Engineer: This site on a bacterial SprT-like family protein sets arginines and acidic side chains beside exposed phenylalanine, proline and leucine. How can a 64-residue minibinder cover the greasy patches without leaving charges unpaired?

The target sequence is MSREDAAARRLYAWEDRVVAPRDTSLVPFAQLQALVDHVWAAEGLRFPPRVRPLPRQARRTVARATRLAIEAPPELPSWVLLHELAHAMTSTAEGESAGHGPAFVGLYLGLLVRHARMPEAELVASLRTAGIDIDLAARPAFLG

The starting binder is MTKQEKSNKIRDAILDYLYNDGEIIFINGGMSTREALEKLYKEAKKVGDKALMTALRKALRKVK

Predicted complex (target, then binder):
């Protein structure tokens, strides 16, 4: 199992235990682009990614992202959208990224706190207990 | 048109061009595809978006 696979499994287990129970809202596909645009602008960023339908061939993937695009199902939990936005912030246009490393986690944590109103201290403590490293100073990888 | 609406149209034009093998795109005032991509590149450079700059550079190599 690769380091990225192990990091992803650890993060997904944490999300199921900590994030998903705190936010049960579902966003229909038609509203996803407006939410992406809102969050991107609130983070001080221009040129948000375009929301597109997730191909049927990617059925084992909930959603996926590059710098330019977020591919999503017909509806998506709002916290999953924030997860994909953190990937867009740490990915190239071709989708190359550091995966679920500390920079991703730091940006994702910030999005959960600011846009899902989750309690920062509890999220940080639970991430650390799960052995997940956090870069609290992380900035979008595409910026210098 | 608001600044945000204009920015969203620019992103959509980039994605449409990159994903659909390129078409001539007219954005406000009949701007050619090359002119639109060059303008978008300058805006991406202004904000320091290296990923977007790379994608636009690739697109500019393909446009006539």
């Amino acid at each position: 199992m690769s380091r990225e696979d192990a990091a992803a499994r650890r993060l997904y287990a944490w999300e199921d235990r900590v994030v998903a129970p705190r936010d049960t809202s579902l966003v229909p596909f038609a509203q996803l682009q407006a939410l992406v645009d809102h969050v991107w602008a609130a983070e001080g960023l221009r040129f948000p990614p375009r929301v597109r339908p997730l191909p049927r061939q990617a059925r084992r993937t909930v959603a996926r992202a590059t710098r330019l695009a977020i591919e999503a199902p017909p509806e998506l939990p709002s916290w999953v959208l924030l997860h994909e936005l953190a990937h867009a912030m740490t990915s190239t246009a071709e989708g190359e990224s550091a995966g679920h490393g500390p920079a991703f986690v730091g940006l994702y944590l910030g999005l959960l706190v600011r846009h899902a109103r989750m309690p920062e201290a509890e999220l940080v403590a639970s991430l650390r207990t799960a052995g997940i490293d956090i870069d609290l100073a992380a900035r979008p990888a595409f910026l210098g | 048109m608001t600044k945000q609406e204009k920015s969203n149209k620019i992103r959509d034009a980039i994605l449409d061009y990159l994903y659909n093998d390129g078409e001539i795109i007219f954005i406000n005032g009949g701007m050619s595809t090359r002119e639109a991509l060059e303008k978008l590149y300058k805006e991406a450079k202004k904000v320091g978006d290296k990923a977007l700059m790379t994608a636009l550079r690739k697109a500019l190599r393909k446009v006539k």

Analyst: Every structure and binding effect here is computed, and none is measured. At the start, the binder's first helix lies against target Pro48, Arg50 and Arg52. Its second meets target Arg46 and Phe47, and the following loop and third helix reach target Phe47, Arg67, Glu94 and Phe142. This design is the current lead.

Engineer: What happens with isoleucine in place of Ser7, lysine in place of Asn8 and aspartate in place of Tyr19, all in the first helix?

Analyst: Predicted affinity falls, and no reliable pose emerges. Ser7 and Asn8 have no stable partners, but Tyr19 rests on target Arg52 and Ala69. Losing that broad ring may matter, though the edits cannot be separated.

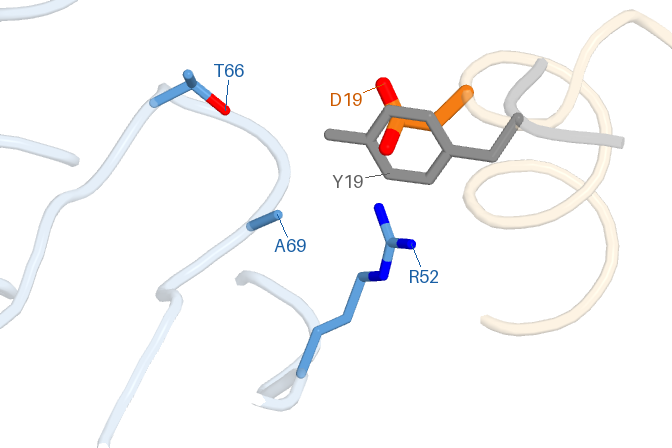
Aspartate in place of Tyr19, overlaid on the lead's pose near target Arg52 and Ala69, with the old side chain gray, the new orange and target residues blue. These views use one predicted model apiece and draw its polar contacts as dashes; a bond that most other predictions lack is treated as absent in the text.

Engineer: And histidine in place of Asn8, tyrosine in place of Asp49 and valine in place of Ala55?

Analyst: The mutant ranks worse, with its placement uncertain. In the binder's loop, Asp49 forms a salt bridge with target Arg67 and leans on target Phe142, and tyrosine cannot supply that charge. Ala55, in the third helix, only grazes target Leu68.

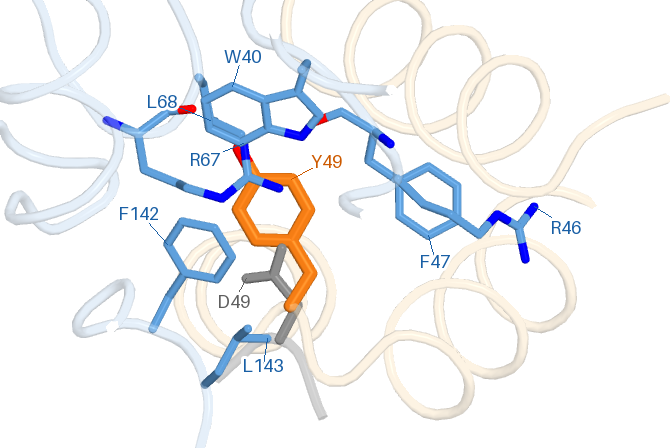
Tyrosine in place of Asp49, overlaid on the lead's pose near target Phe47, Arg67 and Phe142.

Engineer: What about glutamate in place of Asp49 and serine in place of Leu52?

Analyst: This ranks worse and has no trustworthy pose. Glutamate keeps the charge but holds it farther out, while serine puts a polar group where the third helix meets target Phe47. Either could be responsible.

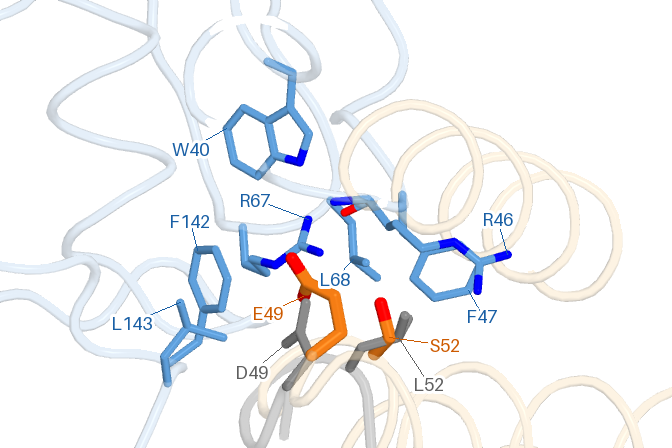
Glutamate in place of Asp49 and serine in place of Leu52, overlaid on the lead's pose near target Phe47 and Arg67.

Engineer: How do glutamate in place of Asp16 and proline in place of Ala55 fare?

Analyst: Predicted affinity falls, leaving the pose unresolved. Asp16 pairs with target Arg50, and a longer acid could alter that geometry. Proline lacks a backbone hydrogen-bond donor and may distort the third helix.

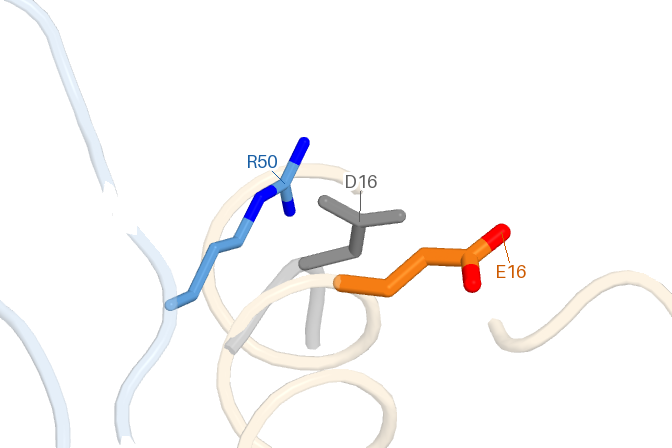
Glutamate in place of Asp16, overlaid on the lead's pose near target Arg50.

Engineer: Take glutamine in place of Ala44 and leucine in place of Ala55.

Analyst: The pair ranks worse, without a dependable placement. Ala44, in the second helix, just brushes target Phe47, as Ala55 does target Leu68. Larger side chains may not fit these gaps.

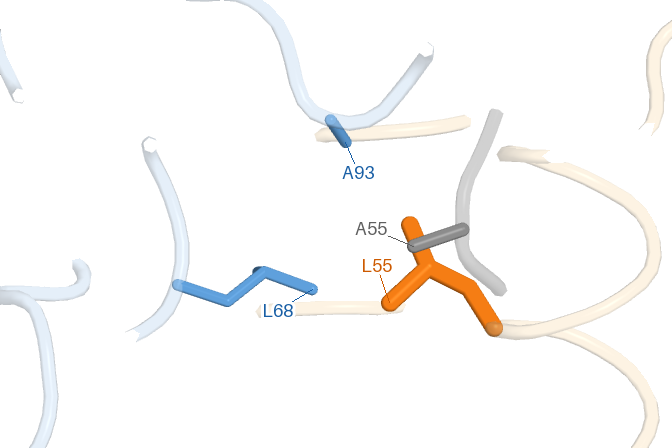
Leucine in place of Ala55, near target Leu68 and Ala93.

Engineer: What of glutamine in place of Arg11 and leucine in place of Asp49?

Analyst: Predicted affinity falls, and the binder's position is unclear. Glutamine shortens the side chain lying on target Pro48, and leucine cannot form the salt bridge to target Arg67. Both are plausible costs.

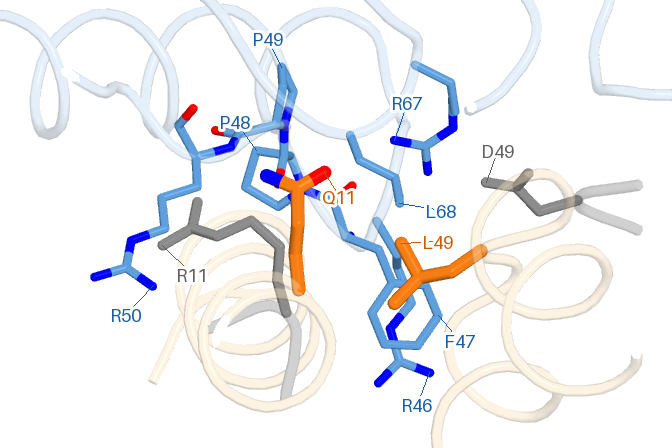
Glutamine in place of Arg11 and leucine in place of Asp49, overlaid on the lead's pose near target Pro48 and Arg67.

Engineer: Now asparagine in place of Leu18 and isoleucine in place of Val47?

Analyst: It ranks worse, with no convincing pose. Val47 sits against target Arg46 and Phe47, and isoleucine adds only a carbon. Leu18 hardly reaches target Leu68, so a polar replacement might act through the binder's own packing.

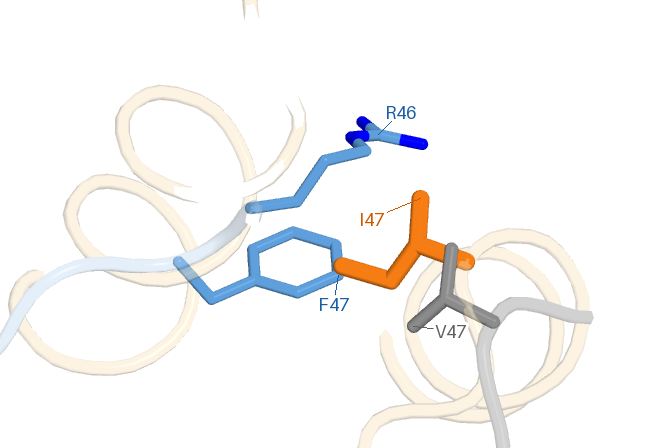
Isoleucine in place of Val47, overlaid on the lead's pose near target Arg46 and Phe47.

Engineer: And asparagine in place of both Leu18 and Asp49?

Analyst: Predicted affinity falls here too, and the pose stays undefined. Asn49 keeps aspartate's shape without the charge that pairs with target Arg67. Asn18 also appears in the previous mutant, making it a suspect, though it is never tested alone.

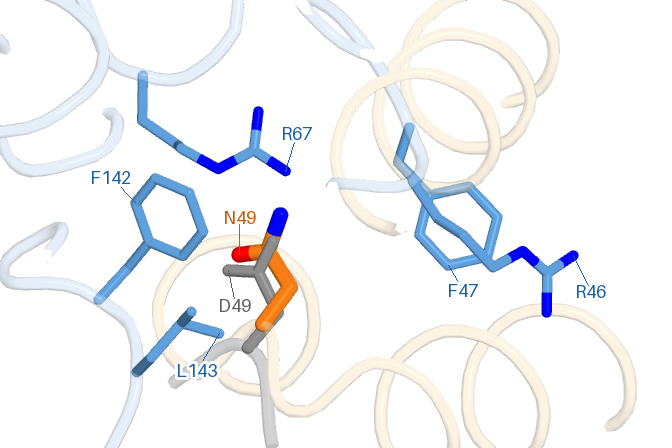
Asparagine in place of Asp49, overlaid on the lead's pose near target Arg67 and Phe142.

Engineer: What comes of alanine in place of Ser7 and aspartate in place of Ala44?

Analyst: The mutant ranks worse and lacks a settled pose. Ser7 has no steady contact to lose, while Asp44 would bring a charge beside target Phe47, where shedding water could be costly. The starting design remains the current lead.

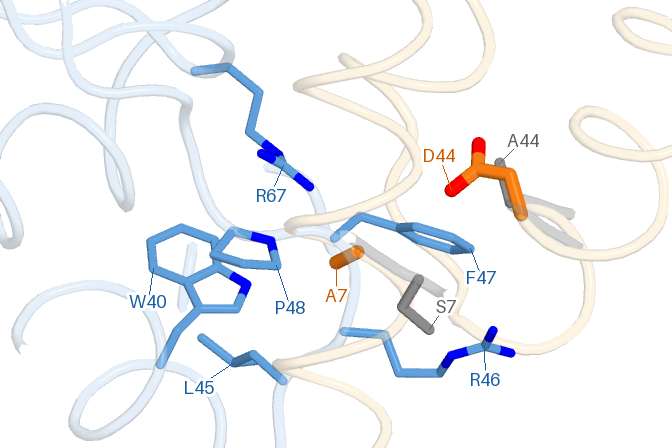
Alanine in place of Ser7 and aspartate in place of Ala44, overlaid on the lead's pose near target Arg46 and Phe47.

Engineer: How about isoleucine in place of Val47 and alanine in place of Leu52?

Analyst: Predicted affinity rises sharply, and this becomes the current lead. The binder shifts: Ile47 keeps target Phe47 but leaves Arg46, while Ala52 leaves that ring and skims target Leu68. Binder Gln4, Ser7 and Asn8 now settle on target Pro48, Phe47 and Arg50, respectively. Binder Glu43 loses its salt bridge to target Arg46, Arg11 leaves target Pro48, and Tyr19 leaves target Ala69.

Trimming Leu52 may let the helices reseat, but the two edits share the credit. Both Ile47 and a small residue at 52, serine, appear in poorer mutants, so context seems to matter.

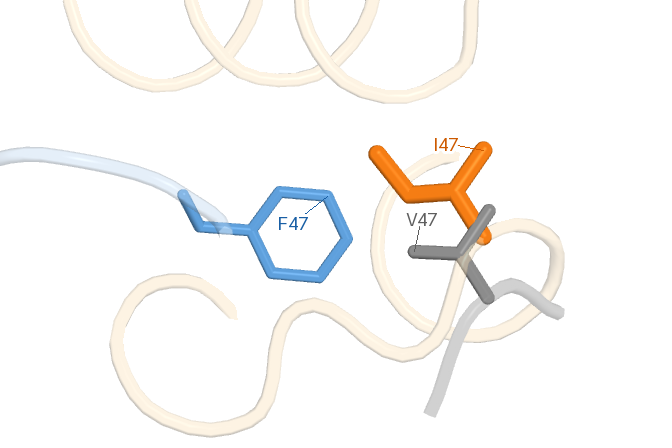
Isoleucine in place of Val47 beside target Phe47, with the old binder overlaid on the mutant's pose.

Engineer: From there, what do isoleucine in place of Lys3 and leucine in place of Lys58 do?

Analyst: Predicted affinity is essentially unchanged, so neither is kept. Ile3 still lies on target Phe47 and removes a positive charge near target Arg46. However, Leu58 gives up a hydrogen bond to the backbone of target Glu94, and binder Ile47 slips off target Phe47. Gains and losses may cancel.

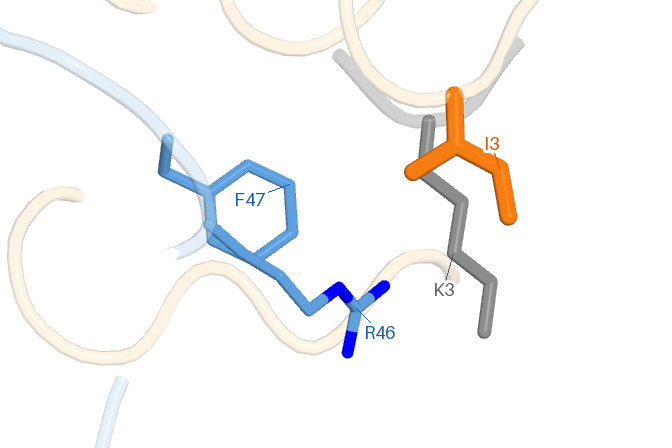
Isoleucine in place of Lys3, near target Arg46 and Phe47.

Engineer: And aspartate in place of Asn8 with threonine in place of Lys50?

Analyst: This mutant ranks better and takes over as the current lead. Asp8 keeps its packing on target Arg50 and adds a salt bridge, despite sitting near negatively charged target Asp37. Position 50, opening the third helix, trades a faint contact with target Ala93 for one with Gly144. The salt bridge is the likelier cause, although the edits come together.

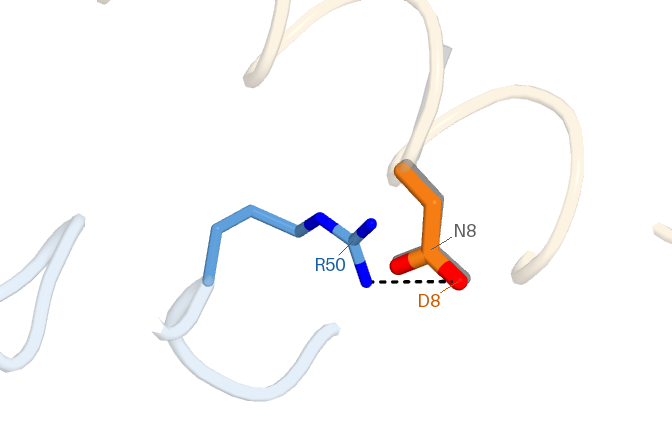
Aspartate in place of Asn8, beside target Arg50.

Engineer: What about lysine in place of Glu23 and valine in place of Thr54?

Analyst: The ranking holds about level, and the current lead stays. Loop position 23 has no lasting target contact either way. Valine, shaped much like threonine, covers the same target Ala93 and Glu94. Binder Lys58 regains its hydrogen bond to target Glu94's backbone, a contact that comes and goes between models.

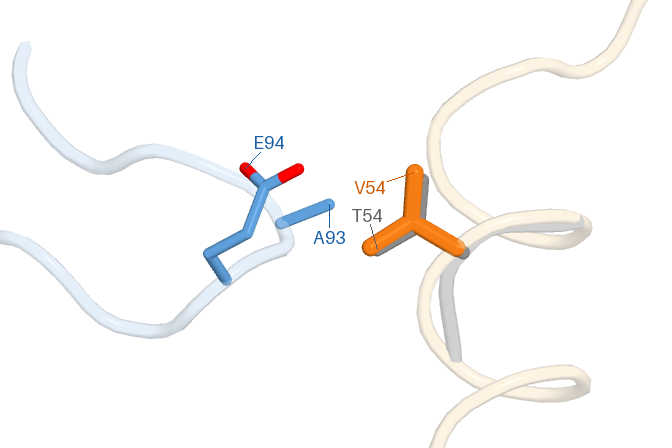
Valine in place of Thr54, near target Ala93 and Glu94.

Engineer: Consider glutamate in place of Asp12 and tryptophan in place of Asp49.

Analyst: Predicted affinity falls steeply, and no credible pose remains. In the current lead, Asp12 bridges target Arg50 and Arg52 and has a backbone hydrogen bond with the latter, an arrangement that extra length could upset. Asp49 now lies against target Phe47, where tryptophan may be too bulky.

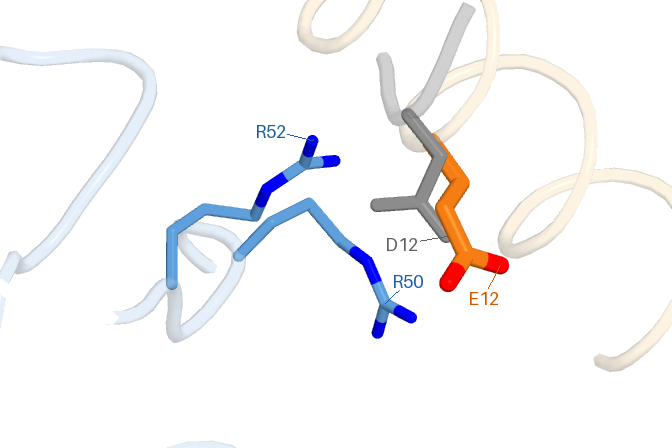
Glutamate in place of Asp12, overlaid on the lead's pose near target Arg50 and Arg52.

Engineer: How do glutamate in place of Lys46, glutamate in place of Met53 and valine in place of Thr54 fare?

Analyst: Predicted affinity rises, and all three join the current lead. Neither glutamate holds a target contact, and Val54 stays on target Ala93 and Glu94. Binder Arg11 now hydrogen-bonds to target Arg67's backbone, and Lys58 to target Glu94's. Like-charge encounters disappear between Arg11 and target Arg67, and between Asp8 and target Asp37.

Since Val54 brings no gain alongside Lys23, the glutamates may be helping, perhaps by making the binder more negative near an arginine-rich surface. Their own contacts do not explain it.

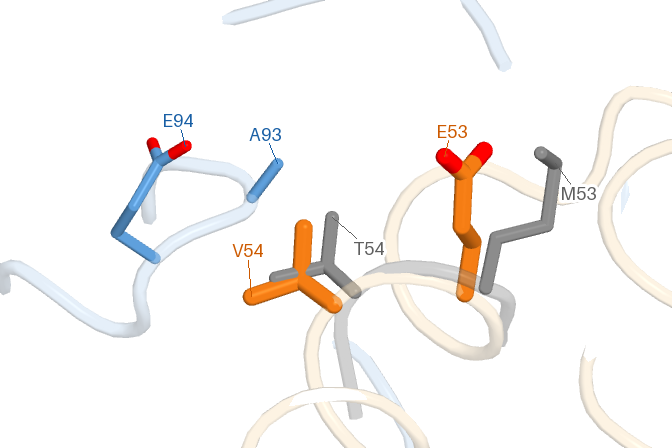
Valine in place of Thr54 and glutamate in place of Met53, near target Ala93 and Glu94.

Engineer: And asparagine in place of Asp8 with valine in place of Leu15?

Analyst: That ranks far worse. Asn8 offers target Arg50 a hydrogen bond instead of a salt bridge. Leu15 spans target Arg50, Arg52 and Ala69, whereas the shorter valine reaches only Arg52. Binder Tyr19 also stops packing on target Arg52, and Arg11 again nears the like charge of target Arg67. Together the edits seem to loosen the first helix's hold.

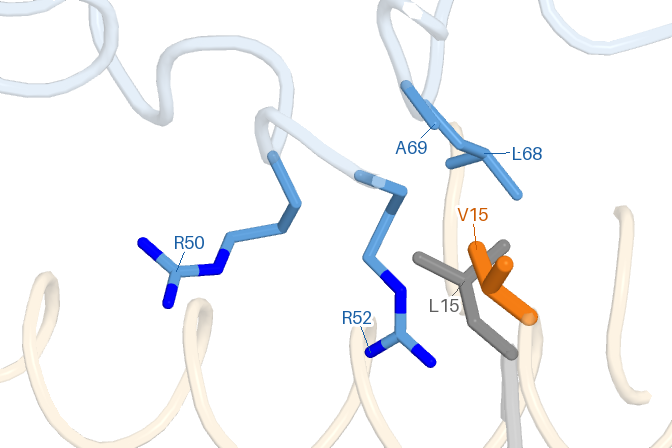
Valine in place of Leu15, near target Arg50, Arg52 and Ala69.

Engineer: What happens with tyrosine in place of Lys3, tyrosine in place of Asp16 and arginine in place of Tyr19?

Analyst: Predicted affinity falls a long way, and the binder cannot be placed reliably. In the current lead, Lys3 lies on target Phe47, Asp16 pairs with target Arg52, and Tyr19 rests on that arginine while hydrogen-bonding to target Glu71. Removing an acid and adding a positive charge beside target Arg52 probably hurts, though no edit is isolated.

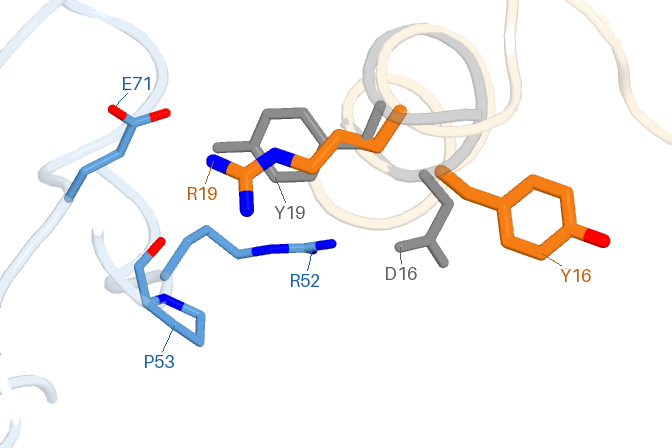
Tyrosine in place of Asp16 and arginine in place of Tyr19, overlaid on the lead's pose near target Arg52 and Glu71.

Engineer: Which design is best overall?

Analyst: The one carrying Asp8, Glu46, Ile47, Thr50, Ala52, Glu53 and Val54. It ranks far better than the start, with a confidently predicted interface.

Its sequence is MTKQEKSDKIRDAILDYLYNDGEIIFINGGMSTREALEKLYKEAKEIGDTAAEVALRKALRKVK

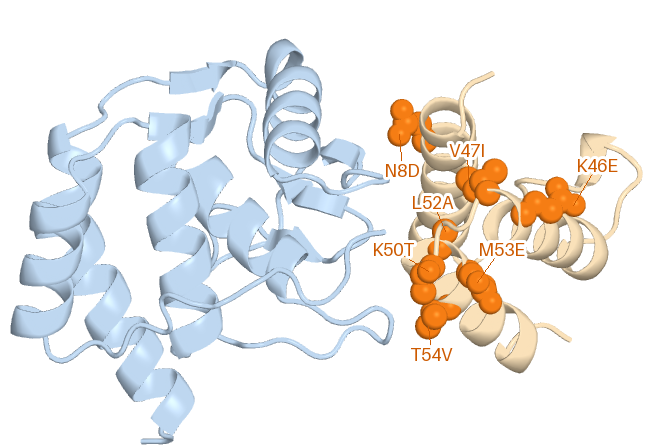
The whole final complex, with the target pale blue, the binder pale orange and side chains that differ from the start as orange spheres.

Engineer: So what does this target want from a binder?

Analyst: The predictions favor short acids along the first helix, with Asp8, Asp12 and Asp16 pairing with target Arg50 and Arg52. Binder Leu15 supplies hydrophobic reach across those arginines, and Tyr19 adds a ring and a hydrogen bond to target Glu71. Long, polar Arg11 hydrogen-bonds to the backbone of target Phe47, Pro48 and Arg67.

They also favor enclosing target Phe47 with binder Lys3, Ser7, Arg11, Ile47 and Asp49, with a small alanine at 52 accompanying the isoleucine. The third helix places compact Thr50, Ala51 and Val54 on target Phe142, Arg67 and Ala93, respectively, while Lys58 reaches target Glu94's backbone.

Replacing Asp49 or Tyr19, lengthening Asp12 or Asp16, shortening Leu15, making Leu18 polar, and enlarging Ala44 or Ala55 all appear only in mutants that rank worse. Each comes with other edits, so these are cautions drawn from predicted combinations.